# Changing a nanobody at its interface with a Sodalis praecaptivus protein

The target is a putative antibiotic synthesis protein from Sodalis praecaptivus.

Target sequence: MTADYIRKLIYKIACDTTGEAVEMINASGRLTIPARDAIEFMVRLEALLDCSLGWTRYQPLTISVDELTDIVHRAYHARASAGKAFFSYHP

Starting nanobody, numbered sequentially along the chain: EVQLVESGGGLVRAGGSLRLSCAASLRYSSFSIKDMGWFRQDPGKEREFVAAIRWSDGSTSYPDSVKGRFTISKDNARNAVYLQMNNLKPEDTAVYYCAVEVSVEGFNPGLVYWGQGTQVTVSS

All structures and binding effects described here are model predictions, and none was measured in an experiment.

Round 1. R54Y was evaluated in the starting design, the first template, and was predicted to bind far more weakly. In CDR2, R54 had formed a backbone hydrogen bond with target Y89. The variant had no reliable pose, but a rigid ring may fit here less well than a flexible, charged chain.

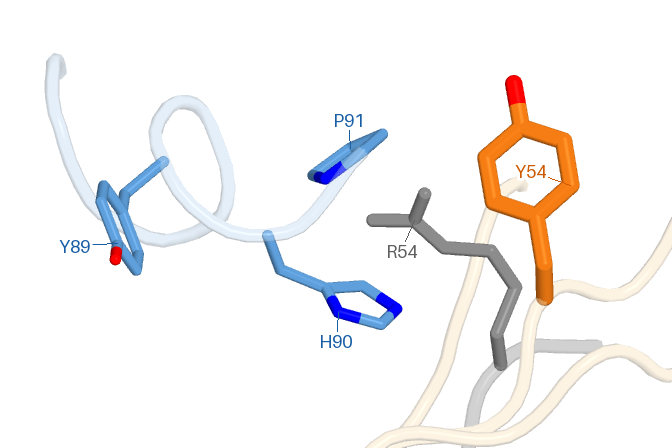
R54Y near target Y89, H90 and P91, with the old side chain gray, the new one orange and target residues blue. Only one of the repeated predictions is pictured each time, with dashes for its possible hydrogen bonds; the discussion ignores those that don't recur across predictions.

Round 2. With S30R and V104L set against the template, the predicted advantage went to the template by a wide margin. S30 in CDR1 had hydrogen-bonded to target E67, and V104 in CDR3 had packed against target I71. Both replacements added bulk beside one target helix, but with no dependable structure, neither could be singled out.

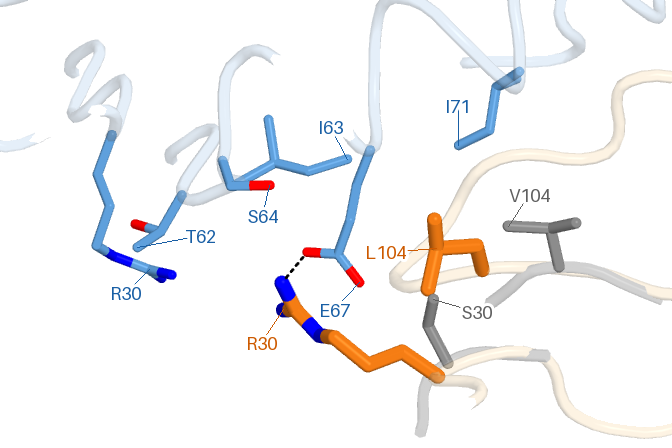
S30R and V104L near target T62, I63, E67 and I71.

Round 3. The E101A change seemed to hurt predicted binding badly. E101 in CDR3 had rested against target F87, and the variant could not be placed with confidence. Shortening the side chain may have removed both that packing and polar support for the loop.

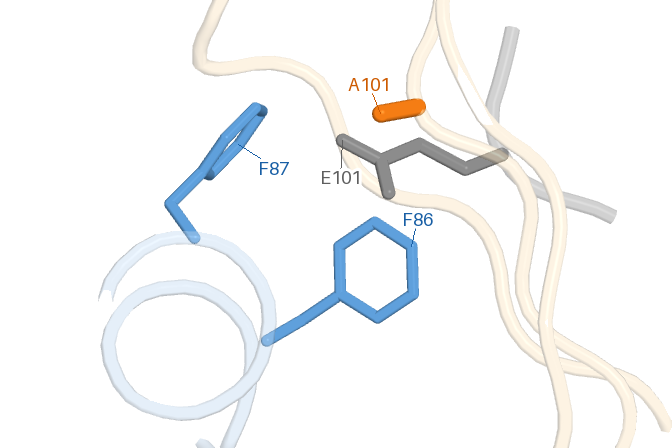
E101A beside target F86 and F87.

Round 4. Introduced together, S30R and N108Q were a predicted improvement and gave the new template. R30 exchanged serine's hydrogen bond to target E67 for one to the target's T62 backbone, and its longer chain lay against I63 and E67. Q108 in CDR3 kept asparagine's backbone bond to target L53 and its packing on G54. The binder's E1 and R27 lost salt bridges to target R74 and D70, respectively. Arginine's reach is a plausible source of the gain, though it was not isolated, and its acceptance here cast suspicion on V104L in round 2.

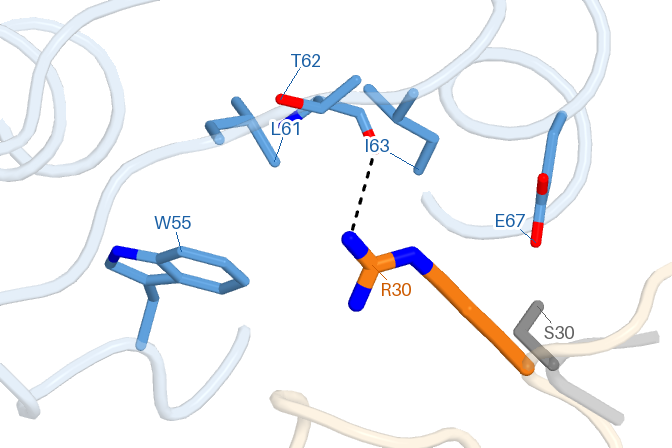
S30R near target T62, I63 and E67.

Round 5. The combination of R54T, G106W and F107L amounted to a large downgrade in predicted binding. R54 had packed against target Y89, while G106 in CDR3 had grazed target G54, W55 and Q59. F107 had sat among target M42, L53, W55, I63, L68 and I71, a hydrophobic pocket. No trustworthy pose emerged to distinguish crowding at 106 from lost packing at the other two positions.

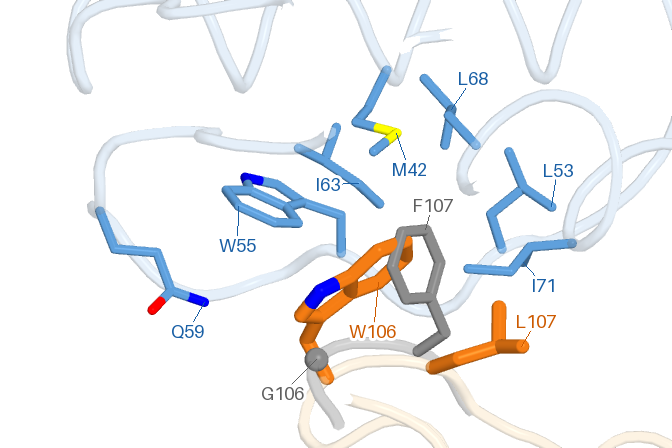
F107L and G106W near target M42, L53, W55, Q59 and I71.

Round 6. F31L, when placed in the template, shifted predicted binding sharply for the worse. F31 in CDR1 had packed on target I71, and the leucine variant had no convincing pose. Since both residues are hydrophobic, the ring's size or flat shape probably mattered.

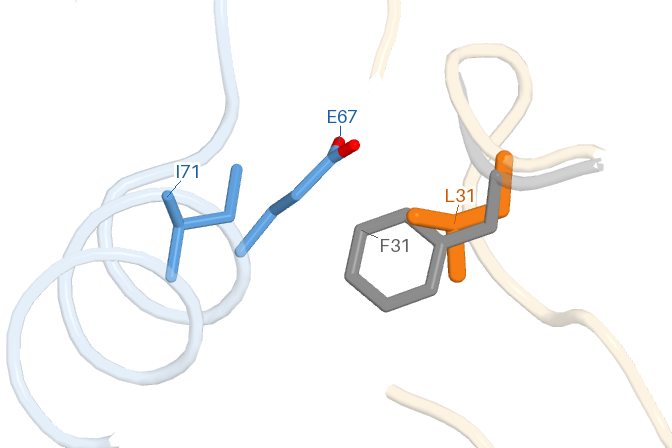
F31L beside target E67 and I71.

Round 7. A variant carrying F107L and V112P was predicted to bind about as strongly as the template, which was retained. L107 still touched target L53, W55 and I71 but no longer reached M42, I63 or L68. In CDR3, P112 kept valine's packing on target F86 and added contact with A78 and a backbone hydrogen bond to R74. The binder's R27 and R30 also gained salt bridges to target D70 and E67. These gains may have offset a less well filled pocket.

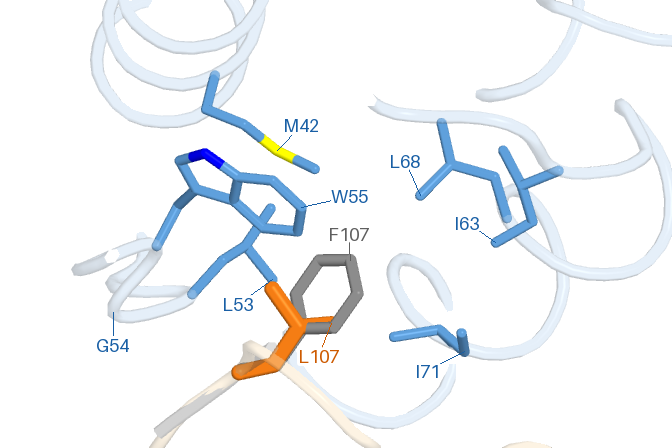
F107L among target M42, L53, W55, I63, L68 and I71.

Round 8. R30S, F31L and G106L versus the template gave a large predicted advantage to the template. The changes removed the arginine lying along target T62, I63 and E67, shrank the ring on target I71, and added bulk near target W55. No pose was credible, and F31L alone had already been enough for such a loss.

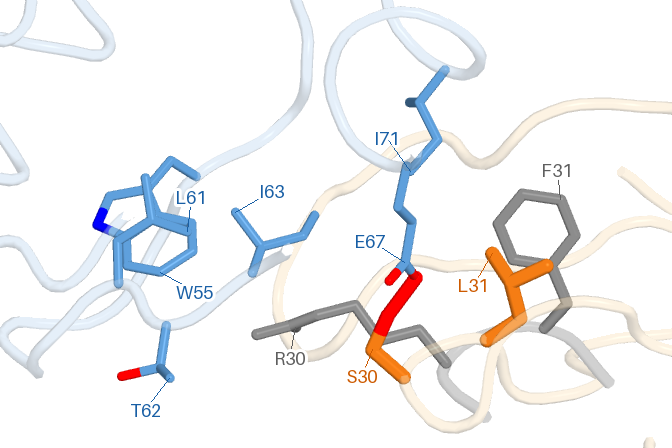
R30S and F31L near target T62, I63, E67 and I71.

Round 9. Together, E101L, Q108P and V112D appeared to do severe harm to predicted binding. E101 had packed on target F87, Q108 had bonded to the target's L53 backbone, and V112 had touched target F86. Proline lacks a backbone NH, and aspartate is a poor partner for a phenyl ring, but without a reliable structure these remained possible causes only.

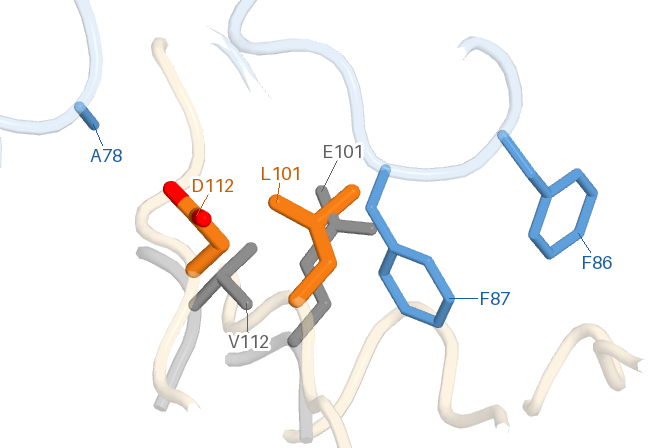
V112D and E101L near target A78, F86 and F87.

Round 10. Brought in as a set, G106A, L111I and Y113F were a major predicted setback. G106 had lain close to target W55, and farther along CDR3, L111 had packed on target I71, R74 and A75, and Y113 on R74. The variant's placement was uncertain, and the old contacts did not show which of these small changes mattered.

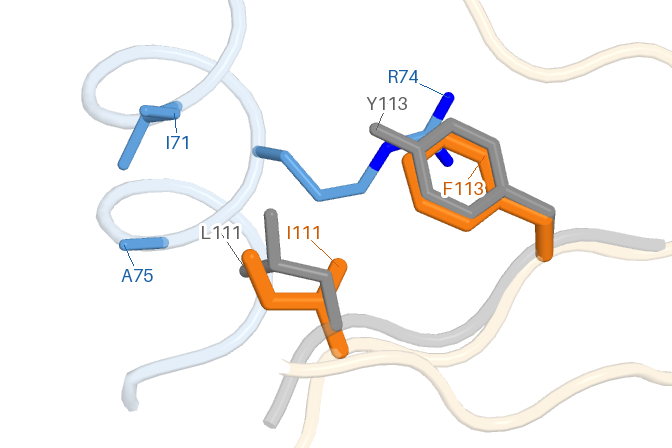
L111I and Y113F near target I71, R74 and A75, with the variant laid onto the earlier design's pose.

Round 11. L111F counted as an upgrade to predicted binding and was carried forward. F111 touched the same target residues as leucine had, I71, R74 and A75, so its broader face may simply have covered that helix better. The binder's Q108 and V112 gained backbone hydrogen bonds to target G54 and R74, respectively, and R27 regained its salt bridge to target D70. Hydrogen bonds from the binder's D35 and S61 to target Y89 and S88 were lost.

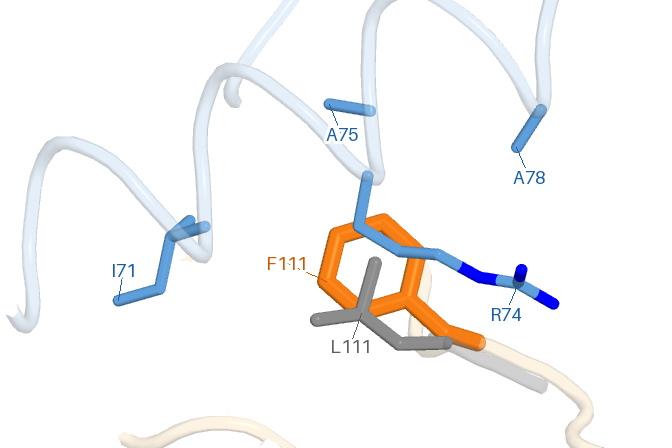
L111F beside target I71, R74, A75 and A78.

Round 12. A52P and S61V, placed in the template's CDR2, left predicted binding about where it was and were not kept. P52 added target Y89 to alanine's contact with F87. V61 only brushed target S88, much as serine had brushed Y89 and P91. This edge of the interface seemed to tolerate modest nonpolar replacements.

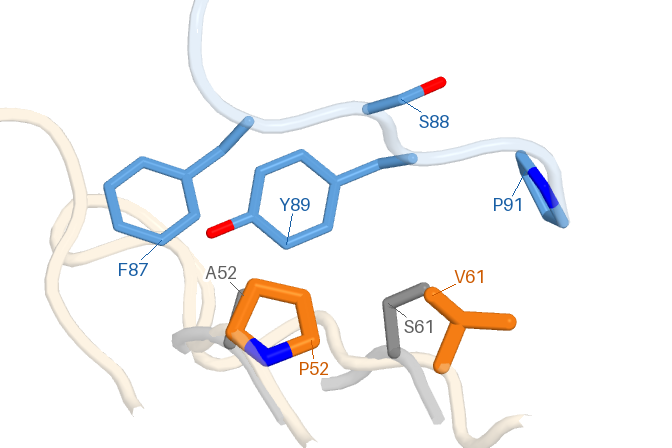
A52P and S61V near target F87, S88, Y89 and P91.

Round 13. Evaluated next were Y28H and E101K, and this binder was predicted to bind much more weakly than the template. Y28 in CDR1 had packed on target E67 and D70 and hydrogen-bonded to D70, whereas E101 now only skimmed target F86 and F87. With no secure pose, either histidine's shorter reach or the charge reversal could have been responsible.

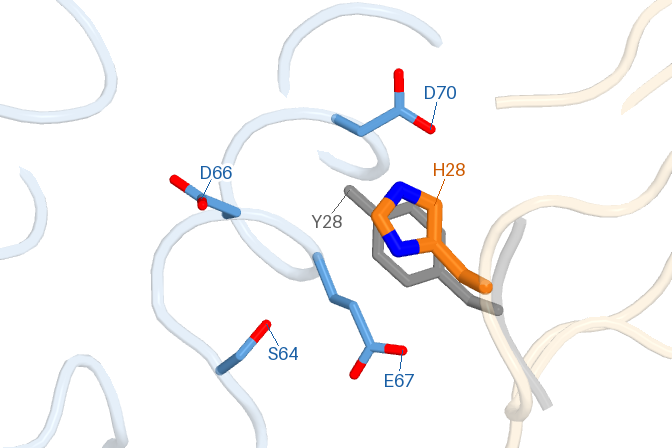
Y28H near target D66, E67 and D70.

Round 14. Comparing S61G, E101D and G106Y with the template, the prediction heavily favored the template. All three original residues had made only glancing contacts: S61 with target Y89, E101 with target F86 and F87, and G106 around target W55. The variant lacked a reliable pose. Every replacement at 101 or 106 had now fared poorly, suggesting a role in shaping CDR3, although 106 was never changed alone.

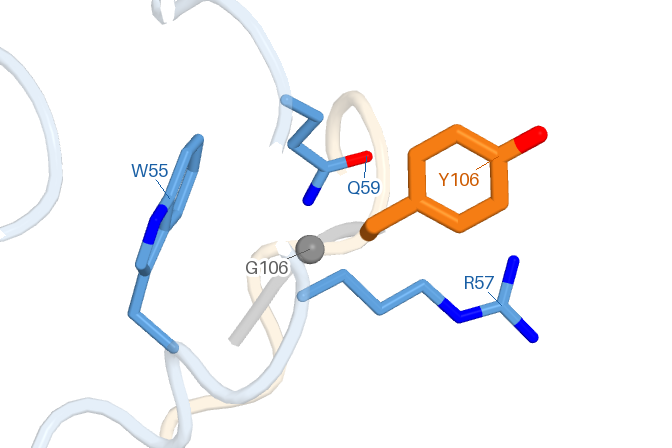
G106Y near target W55, R57 and Q59.

Round 15. The G37I change seemed to weaken predicted binding and was dropped. Where this CDR1 glycine had scarcely met target F87, isoleucine packed on both F87 and Y89. However, the binder's D35 and A52 lost their packing on F87, even as D35 regained a hydrogen bond to Y89. The added bulk may have displaced a ring that was already well seated.

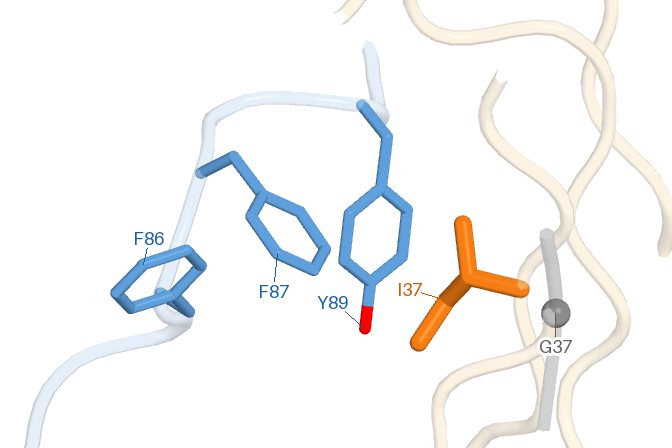
G37I beside target F86, F87 and Y89.

Round 16. Introduced into CDR2, S59G was a neutral change for predicted binding, so the template stood. Serine had made no lasting target contact, and glycine came only lightly against target Y89. The binder's D35 and S61 recovered hydrogen bonds to target Y89 and S88, with no evident benefit.

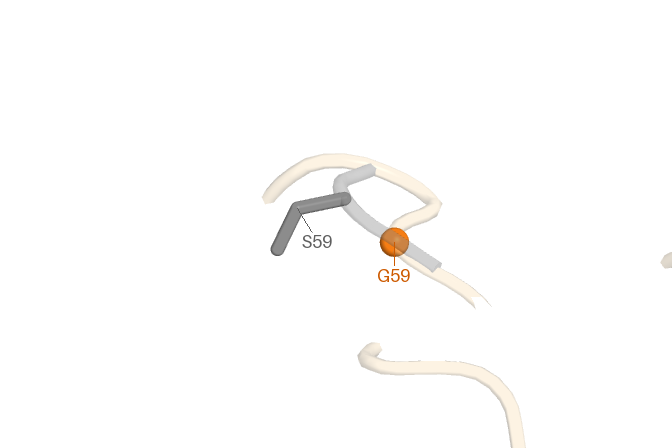
S59G, with no target residue close enough to be drawn.

Round 17. Taken together, E105A, P109L and G110E were a predicted upgrade and became the template. None of these CDR3 positions had held a stable target contact in the previous template, and A105 and E110 still did not. L109 packed against target L53 and A75, while F107 lost contact with target I63. Leucine's new hydrophobic contact is the most direct explanation, but the other two changes could have helped through loop shape.

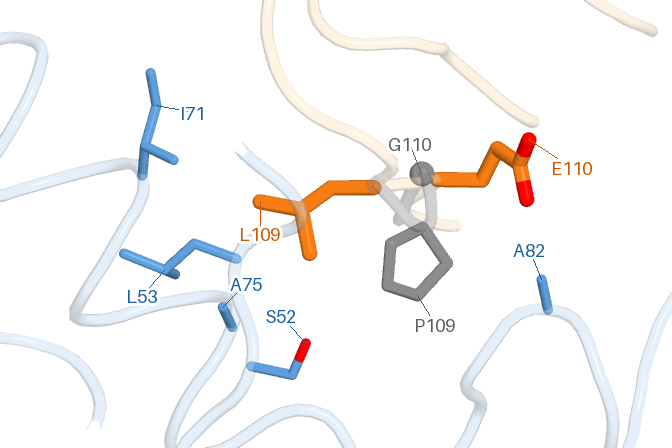
P109L and G110E near target S52, L53, I71 and A75.

Round 18. A52F, S59L and F107Y, when placed in the template, shifted predicted binding very unfavorably. A52 had fitted against target F87 and Y89, S59 had grazed Y89, and F107 had packed among target M42, L53, W55 and L68. No confident structure resulted. A large ring at 52 could crowd the target's aromatics, and a hydroxyl at 107 could be costly to bury, but neither was tested alone.

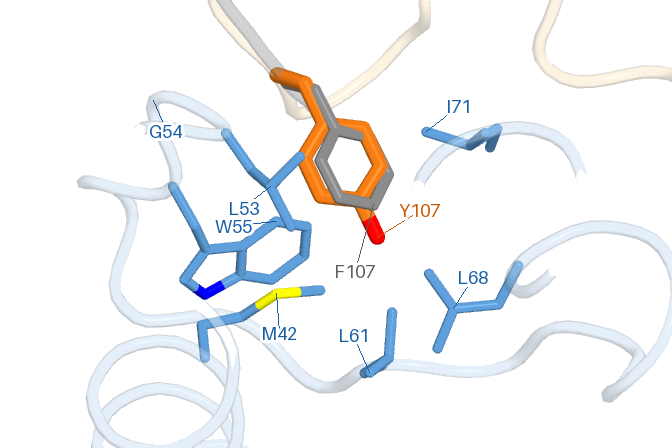
F107Y among target M42, L53, W55 and L68.

The best design overall came from round 17 and carried S30R, E105A, N108Q, P109L, G110E and L111F. It was predicted to bind far better than the starting nanobody, with moderate confidence in the modelled interface.

Final sequence: EVQLVESGGGLVRAGGSLRLSCAASLRYSRFSIKDMGWFRQDPGKEREFVAAIRWSDGSTSYPDSVKGRFTISKDNARNAVYLQMNNLKPEDTAVYYCAVEVSVAGFQLEFVYWGQGTQVTVSS

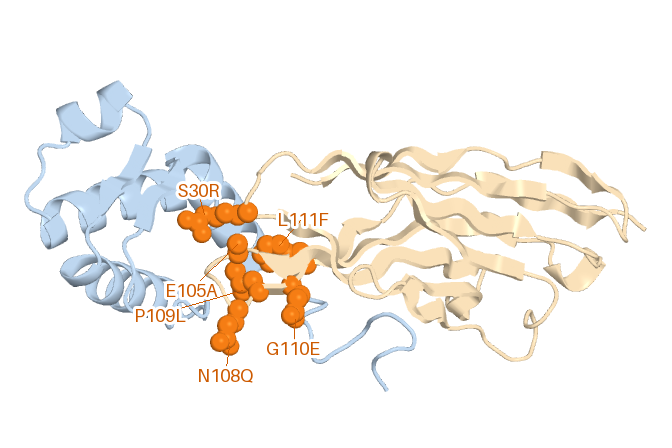
The final complex, with the target pale blue, the binder pale orange and side chains that differ from the start as orange spheres.

For this target, the predictions favor a binder with a hydrophobic CDR3 face. That means phenylalanine at 107 in the pocket formed by target M42, L53, W55 and L68, leucine at 109 against target L53 and A75, and phenylalanine at 111 along target R74 and A75. Leucine at 107 was tolerated only alongside V112P. The backbone at 108 should remain able to pair with target L53 and G54.

Along the target helix bearing E67, D70 and I71, the favored binder residues are tyrosine at 28 for packing and hydrogen bonding, a long arginine at 30, phenylalanine at 31 and valine at 104. The target's aromatic F86, F87 and Y89 are met by the binder's framework F39 and F49, with small residues at 37 and 52 leaving room.

The predictions argue against replacing the binder's F31, R54 or E101, or adding bulk at 37, since single changes at each were unfavorable. Enlarging the binder's G106, placing a charge at 112 and adding a hydroxyl at 107 also look risky, although that evidence came only from combined changes.